The target is the flagellar secretion chaperone FliS from Gammaproteobacteria.

Target sequence: MNQAALKQYQAVGVQGGVTDASPHQLIGMLLTGALDRIASARGAATRGDVQRKGELLSRSIAIIDNLRASLDREKGGEIAANLSDLYDYMEQRLVEANLSADVEILDEVSALLLQIRAGWESIPAEYRSLQS

Starting minibinder sequence: SDDWTKEEWKKALKEFEEYIDEKYDKFMKIYKKKKNPSEDLKDRLKDAKEAYKMGKGFIKAIENGVPVPKKEFLKFKKTIELLLEAFIDFAEDN

Backbone model:
């Protein structure tokens, strides 16, 4: 997460009477959105709805790519680099799942996203400020 | 710098506001047709309301002079767009 961008979001939340949703909340919602679309794609695959599966997987890839692009490799160091590689891996696996009808790949990516979300949501508030 | 002119900012903010109004209205139309929304769909309603409020508030803050670089606006805009589309997809499928 870009530290300057995080601070600007916090300033907007304070100044405008805007909802106080933080950039931390935005990342959590993106992780949930990707998980939702993968779960829906799994259901579509089970029903034989190949078109809906493809649409949902492409849209989940877009979310994961947005999460990857939001990482600050300069300030996040090894952790941001490792997350970037993991997101890239997940994107590759979802492309493969779209081609192969293998729903176990979807379960693999969902499990990884759940781990990332759990880690993200467990960050103490004082560390969230440091990320800002 | 690479920042927009005042008129370009005005146009970009108007287009973003029209987009989020449209997508939020679409989500709400789908949601209101559900007779027994699941707990997950109710959670997505809360998330859609928050994302919409964040989008509208960000627009208002920039209109009131909060200095936001173009690149940061475009990143925020993309995030809100992805979220609202994901909420619509979820509501359509559940």

All structures here come from a model, and every effect on binding is predicted from those structures rather than measured.

## D47I

Binder Asp47, in helix 2, rests against target Met29. What does the replacement D47I do?

Predicted affinity falls sharply, and the starting design remains the incumbent. The model finds no convincing way to dock the mutant. Isoleucine might seem a natural partner for methionine, but its branched shape or lack of charge may not suit this spot.

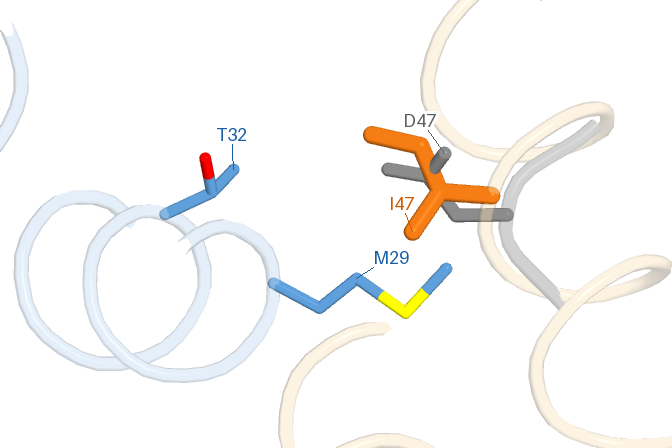
D47I beside target Met29 and Thr32, with the old side chain in gray, the new one in orange and target residues in blue. In every panel, a dashed line is a polar contact in that particular model; the text counts only contacts that most of the models share.

## R44I

Binder Arg44, also in helix 2, forms a salt bridge with target Asp36. How does R44I fare?

It is expected to hurt badly and is dropped. No reliable binding arrangement emerges. Isoleucine has neither the reach nor the positive charge of arginine, which probably helps position this helix through target Asp36.

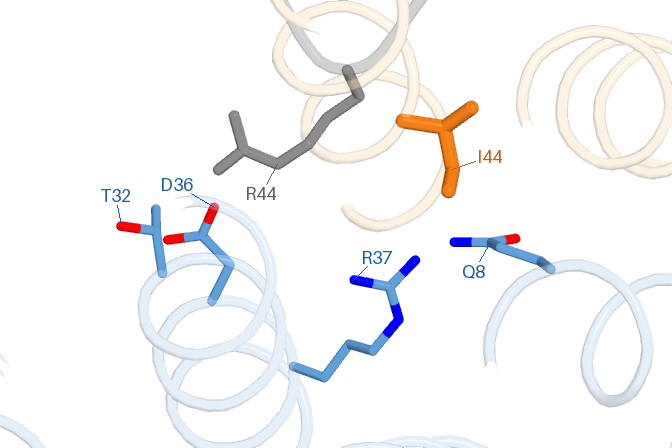
R44I with target Thr32, Asp36 and Arg37.

## F58K

Farther along helix 2, binder Phe58 lies against target Tyr9. What happens when F58K trades the ring for a charged chain?

Predicted affinity rises greatly, and this mutant becomes the incumbent. Binder Lys58 only grazes target Val18 and Thr19, but binder Arg44 now meets target Thr32, and binder Glu50 meets target Met29. Removing the ring may let the helix settle better, with the lysine contributing little directly.

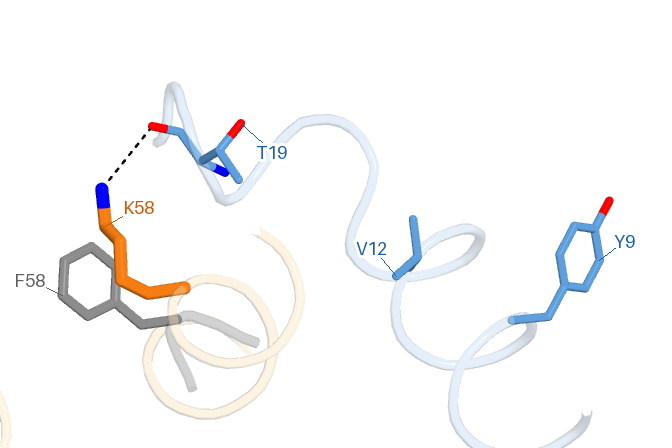
F58K with target Tyr9, Val12 and Thr19.

## D89K

In helix 3, binder Asp89 makes salt bridges with target Arg37 and Arg59. What follows when D89K reverses its charge?

The replacement is predicted to be strongly deleterious, so the incumbent stays. The mutant cannot be placed on the target with confidence, most likely because a positive side chain facing arginines turns attraction into repulsion.

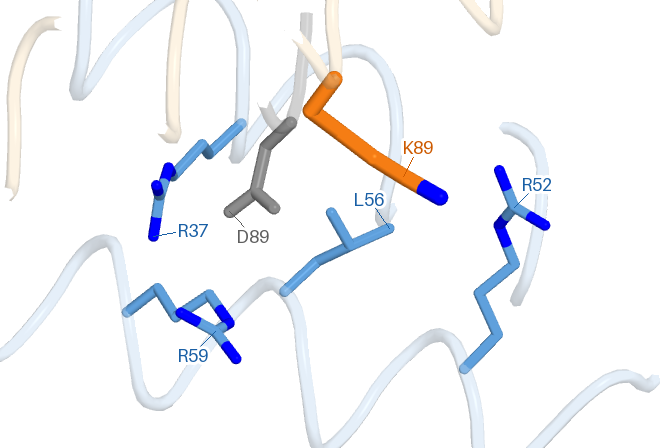
D89K with target Arg37, Arg52, Leu56 and Arg59.

## D93L

One turn later, binder Asp93 pairs with target Arg52. How does the hydrophobic replacement D93L compare?

Predicted affinity falls, and the aspartate is kept. The leucine contacts target Leu56, binder Thr79 gains a hydrogen bond to target Asn66, and binder Leu82 reaches target Ala62, while binder Arg44 leaves target Thr32. The gains apparently do not repay the lost salt bridge.

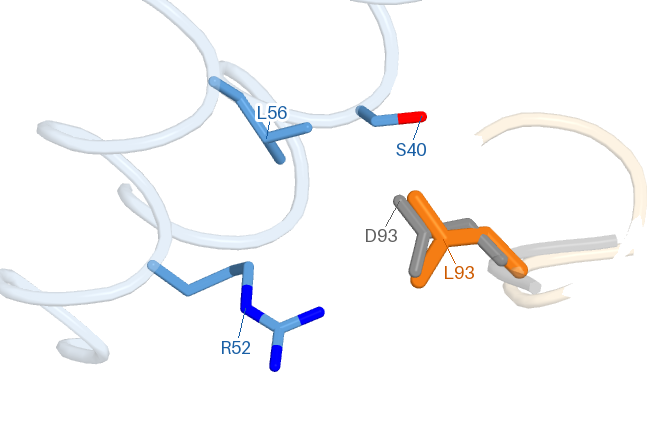
D93L with target Ser40, Arg52 and Leu56.

## I80V and D89L

Binder Ile80 brushes target Leu26, while binder Asp89 pairs with target Arg37 and Arg59. What comes of combining I80V and D89L in helix 3?

The pair is expected to hurt severely and is discarded. The model gives no trustworthy complex. Losing the acid is the likelier cause, given the result of D89K, although the smaller valine may share the blame.

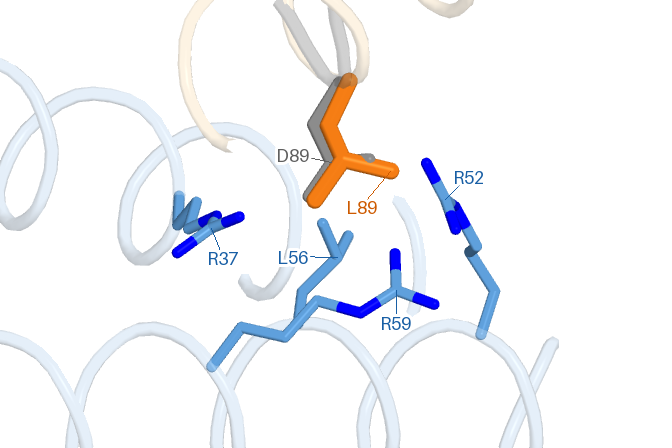
D89L laid onto the incumbent's pose, with target Arg37, Arg52, Leu56 and Arg59.

## F90Y and D93R

Near the end of helix 3, binder Phe90 leans on target Asp36 and binder Asp93 bridges to target Arg52. What do F90Y and D93R do together?

Predicted affinity falls steeply, and neither is kept. The tyrosine still leans on target Asp36, whereas the new arginine touches and hydrogen-bonds to target Ser40. Binder Arg44 also loses target Thr32. Putting a positive charge where target Arg52 had an acidic partner is a plausible cause, but the tyrosine's effect cannot be separated out.

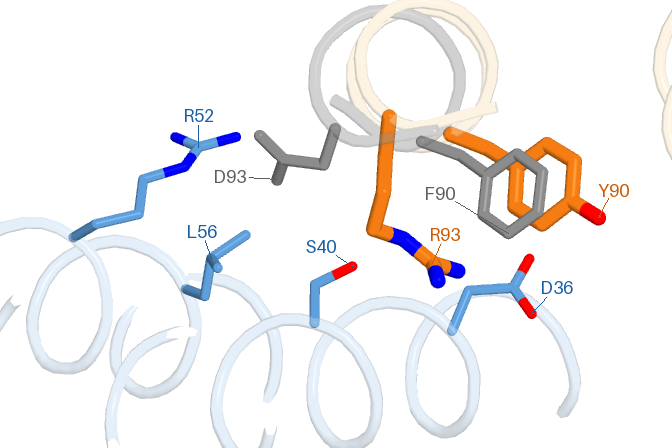
F90Y and D93R with target Asp36, Ser40, Arg52 and Leu56.

## D47E and E50K

Binder Asp47 and Glu50 both touch target Met29. What if D47E lengthens the first and E50K reverses the charge of the second?

The mutant is predicted to be deleterious, and the incumbent stands. Both new side chains still touch target Met29, so the contacts do not explain the decline.

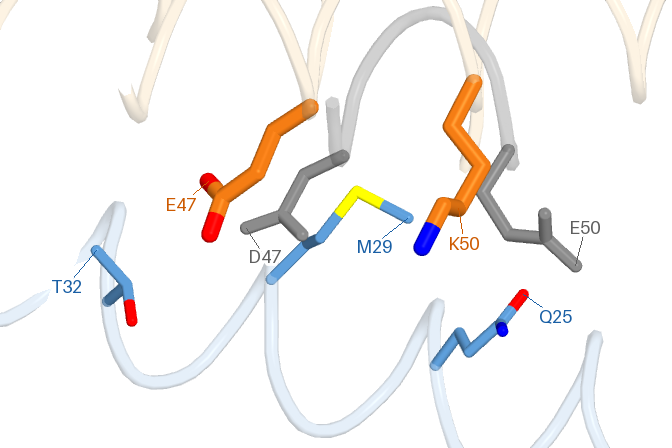
D47E and E50K with target Gln25, Met29 and Thr32.

## A61D and E85D

In the incumbent, binder Ala61 in helix 2 has no lasting target contact, and binder Glu85 in helix 3 just reaches target Arg37. How do A61D and E85D affect the design?

They are expected to help, and both join F58K in the new incumbent. Binder Asp61 hydrogen-bonds to target Thr19, while binder Asp85 keeps only a faint contact with target Arg37. A carboxylate is a good acceptor for a threonine hydroxyl, so the new bond may contribute, though neither replacement is tested alone.

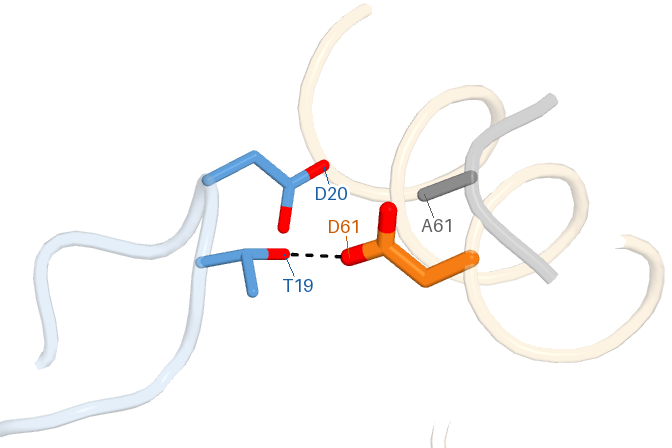
A61D with target Thr19 and Asp20.

## R44A and D47E

Binder Arg44 lies against target Thr32 and pairs with target Asp36, while binder Asp47 contacts target Met29. What is the effect of R44A with D47E?

Predicted affinity falls a long way, leaving the incumbent in place. No dependable docking is found. As with R44I, loss of the arginine is a reasonable suspect, but D47E has also appeared in an unfavorable mutant and cannot be cleared.

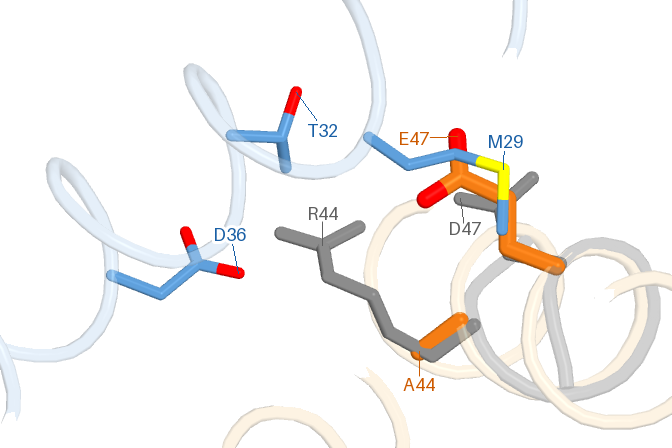
R44A and D47E with target Met29, Thr32 and Asp36.

## K75V

Binder Lys75, in helix 3, has no consistent partner on the target. What difference does K75V make?

It is expected to hurt and is not retained. The valine contacts target Val12 and binder Leu82 gains target Ala62, but binder Asp61 loses its hydrogen bond to target Thr19. That loss may matter, as may valine's low preference for helices; the contacts leave the cause open.

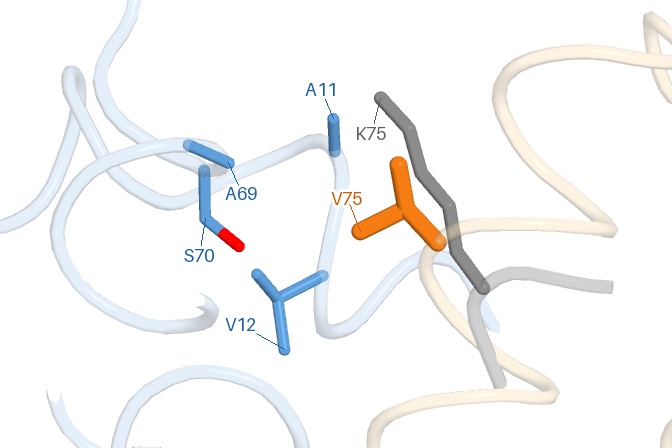
K75V with target Ala11, Val12, Ala69 and Ser70.

## D61K, F87L and F90D

Binder Asp61 hydrogen-bonds to target Thr19, binder Phe87 skims target Met29, and binder Phe90 rests on target Asp36. How does a mutant carrying D61K, F87L and F90D perform?

It is predicted to be deleterious and is set aside. Binder Lys61 forms a salt bridge with target Asp20, and binder Leu87 has no stable contact. Binder Asp90 pairs with target Arg37 but sits close to the like-charged target Asp36, which loses its bridge to binder Arg44. Disruption around that target acid may outweigh the new charge pairs, though no single replacement can be blamed.

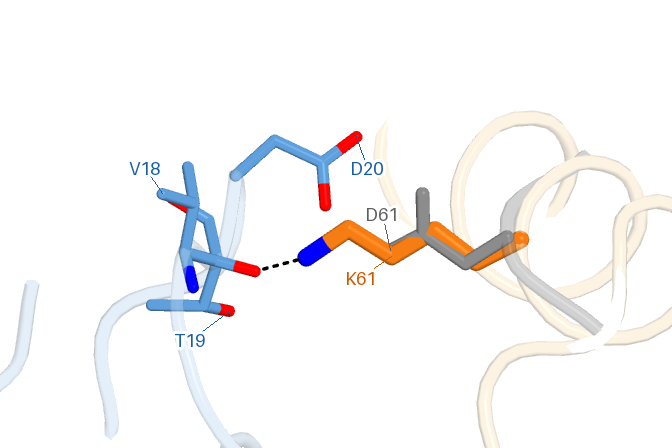
D61K with target Val18, Thr19 and Asp20.

## N64Q

Binder Asn64, in helix 2, makes no persistent contact with the target. What does the extra methylene of N64Q bring?

The replacement is predicted to be neutral and is not adopted. Glutamine finds no regular partner either, which is probably why exchanging one amide for another matters so little.

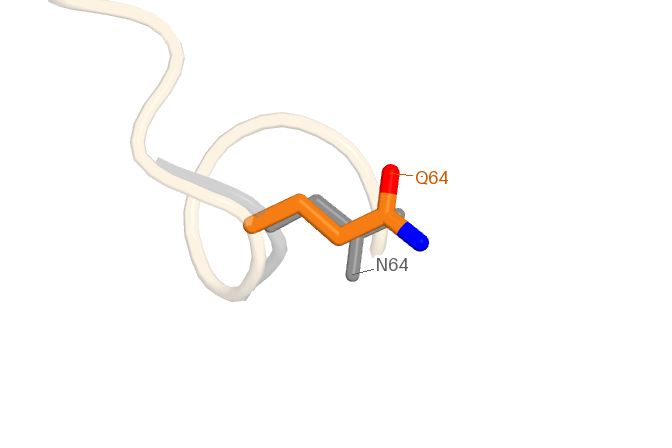
N64Q, with no target residue near enough to be drawn.

## A86D

Binder Ala86, in helix 3, lightly touches target Gly33, Arg37 and Ile63. What happens when A86D puts an acid there?

Predicted affinity is essentially unchanged, and the incumbent keeps its alanine. The aspartate sits against target Gly33 and pairs with target Arg37, but lies near the negative target Asp36. Target Arg37 also exchanges binder Asp89 for binder Asp93, and binder Asp61 loses its bond to target Thr19. There seems to be room for a larger side chain, with gains and losses roughly cancelling.

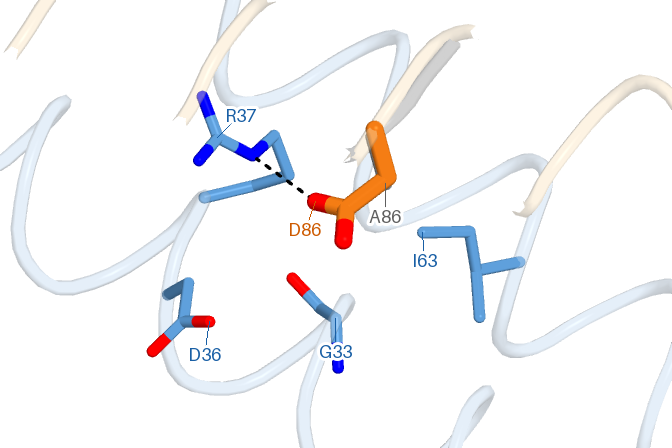
A86D with target Gly33, Asp36, Arg37 and Ile63.

## R44V, T79A and L83A

Binder Arg44 engages target Thr32 and Asp36. In helix 3, binder Thr79 covers target Leu26 and Leu30, and binder Leu83 covers target Met29 and Leu30. What results from shrinking all three with R44V, T79A and L83A?

The combination is expected to hurt greatly and is rejected. Binder Val44 holds no contact, binder Ala79 keeps only target Leu26, and binder Ala83 scarcely reaches target Leu26 and Leu30. Binder Ile80 and Leu82 gain contact with target Leu26 and Ile63, respectively, while binder Met54 loses target Leu26. Thinner hydrophobic packing and the missing salt bridge could both contribute.

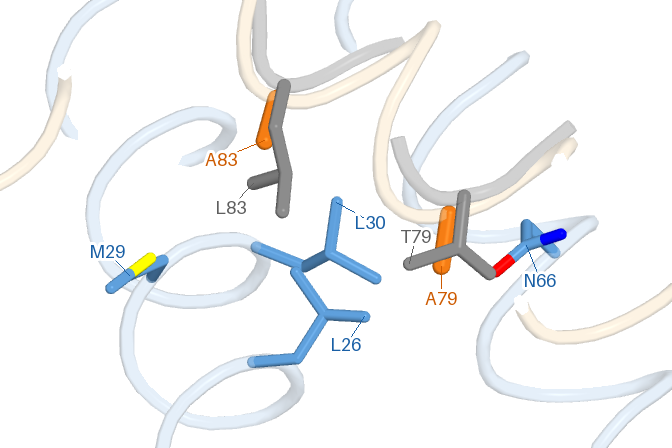
T79A and L83A with target Leu26, Met29, Leu30 and Asn66.

## R44F and K71E

Binder Arg44 contacts target Thr32 and Asp36, whereas binder Lys71, in helix 3, has no settled target partner. Where do R44F and K71E leave the design?

They are predicted to be highly deleterious, and the incumbent holds. Phenylalanine preserves the contact with target Thr32 but cannot form a salt bridge. Binder Asp61 also loses target Thr19, and binder Phe90 loses target Asp36. Bulk alone seems a poor substitute for arginine, although K71E may play a part.

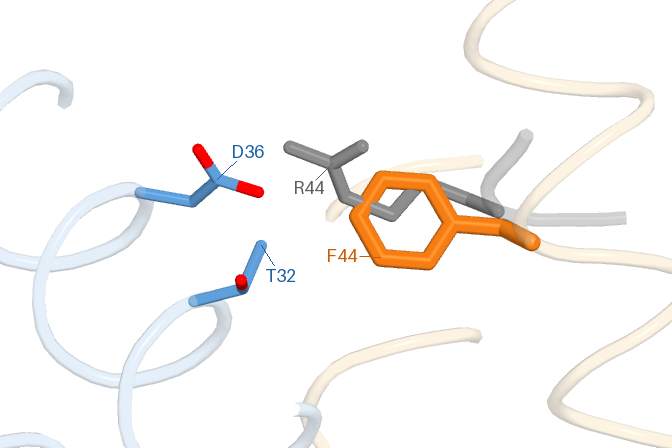
R44F with target Thr32 and Asp36.

## K11E, P67K and A86W

Binder Lys11, in helix 1, and Pro67, in a loop, lack stable target contacts, and binder Ala86 only brushes target Gly33, Arg37 and Ile63. What do K11E, P67K and A86W produce?

Predicted affinity rises, and all three enter the incumbent. Binder Glu11 and Lys67 stay out of the interface, while binder Trp86 spreads over target Thr32, Gly33, Asp36 and Arg37 and hydrogen-bonds to that aspartate. The binder shifts: its Leu82 gains target Ala62 and its Asp93 pairs with target Arg37, while its Arg44 and Asp61 lose their bonds to target Asp36 and Thr19, respectively.

The tryptophan plausibly fills the space above the target glycine and takes over as the partner of target Asp36. It is not tested alone, however, so the other replacements may contribute.

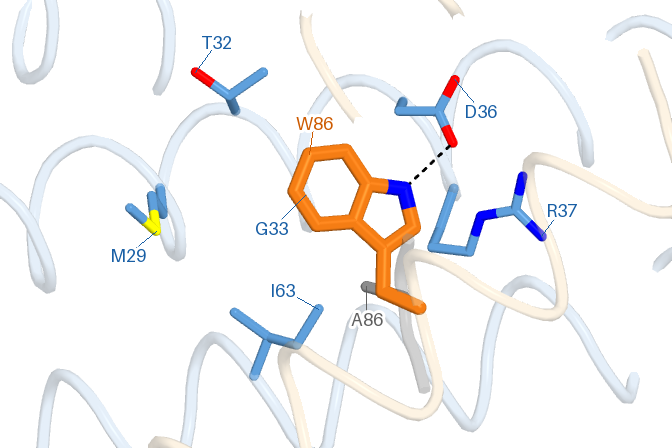
A86W with target Thr32, Gly33, Asp36 and Arg37.

## The resulting design

Which design comes out best overall?

It is this last mutant, which carries K11E, F58K, A61D, P67K, E85D and A86W. Its predicted affinity is far above that of the starting design, and its interface is modelled with confidence.

Final sequence: SDDWTKEEWKEALKEFEEYIDEKYDKFMKIYKKKKNPSEDLKDRLKDAKEAYKMGKGKIKDIENGVKVPKKEFLKFKKTIELLLDWFIDFAEDN

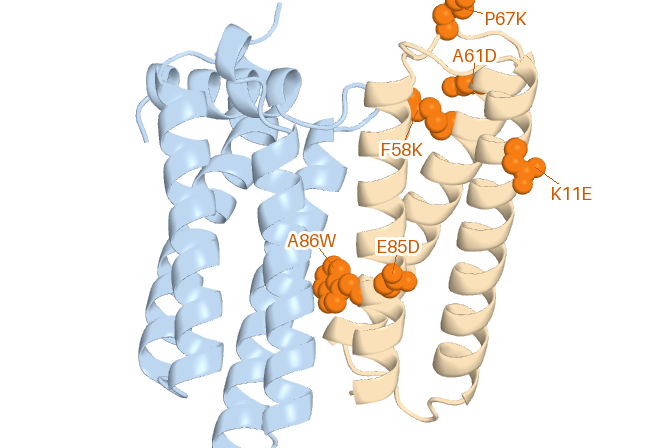
The whole final complex, with the target in pale blue, the binder in pale orange and side chains that differ from the start as orange spheres.

## What FliS wants from a binder

Which features do the predictions favor?

They favor a largely hydrophobic center, with binder Met54, Phe76, Thr79, Ile80 and Leu83 covering the patch formed by target Leu26, Met29 and Leu30. Beside it, they favor acids at binder positions 89 and 93, facing target Arg37, Arg52 and Arg59. Target Asp36 appears to want a hydrogen-bond donor, supplied by binder Arg44 in the earlier incumbents and by binder Trp86, lying over target Gly33, in the final one. On the binder, lysine is much preferred to phenylalanine at position 58, and aspartate is the best-supported choice at 47.

The predictions argue against removing or reversing the acids at binder positions 89 and 93, and against a nonpolar replacement for binder Arg44, at least without Trp86. Combined replacements also suggest caution about trimming the hydrophobic center or placing an acid at binder position 90. New contacts alone are a poor guide, since several mutants gain them while predicted affinity falls.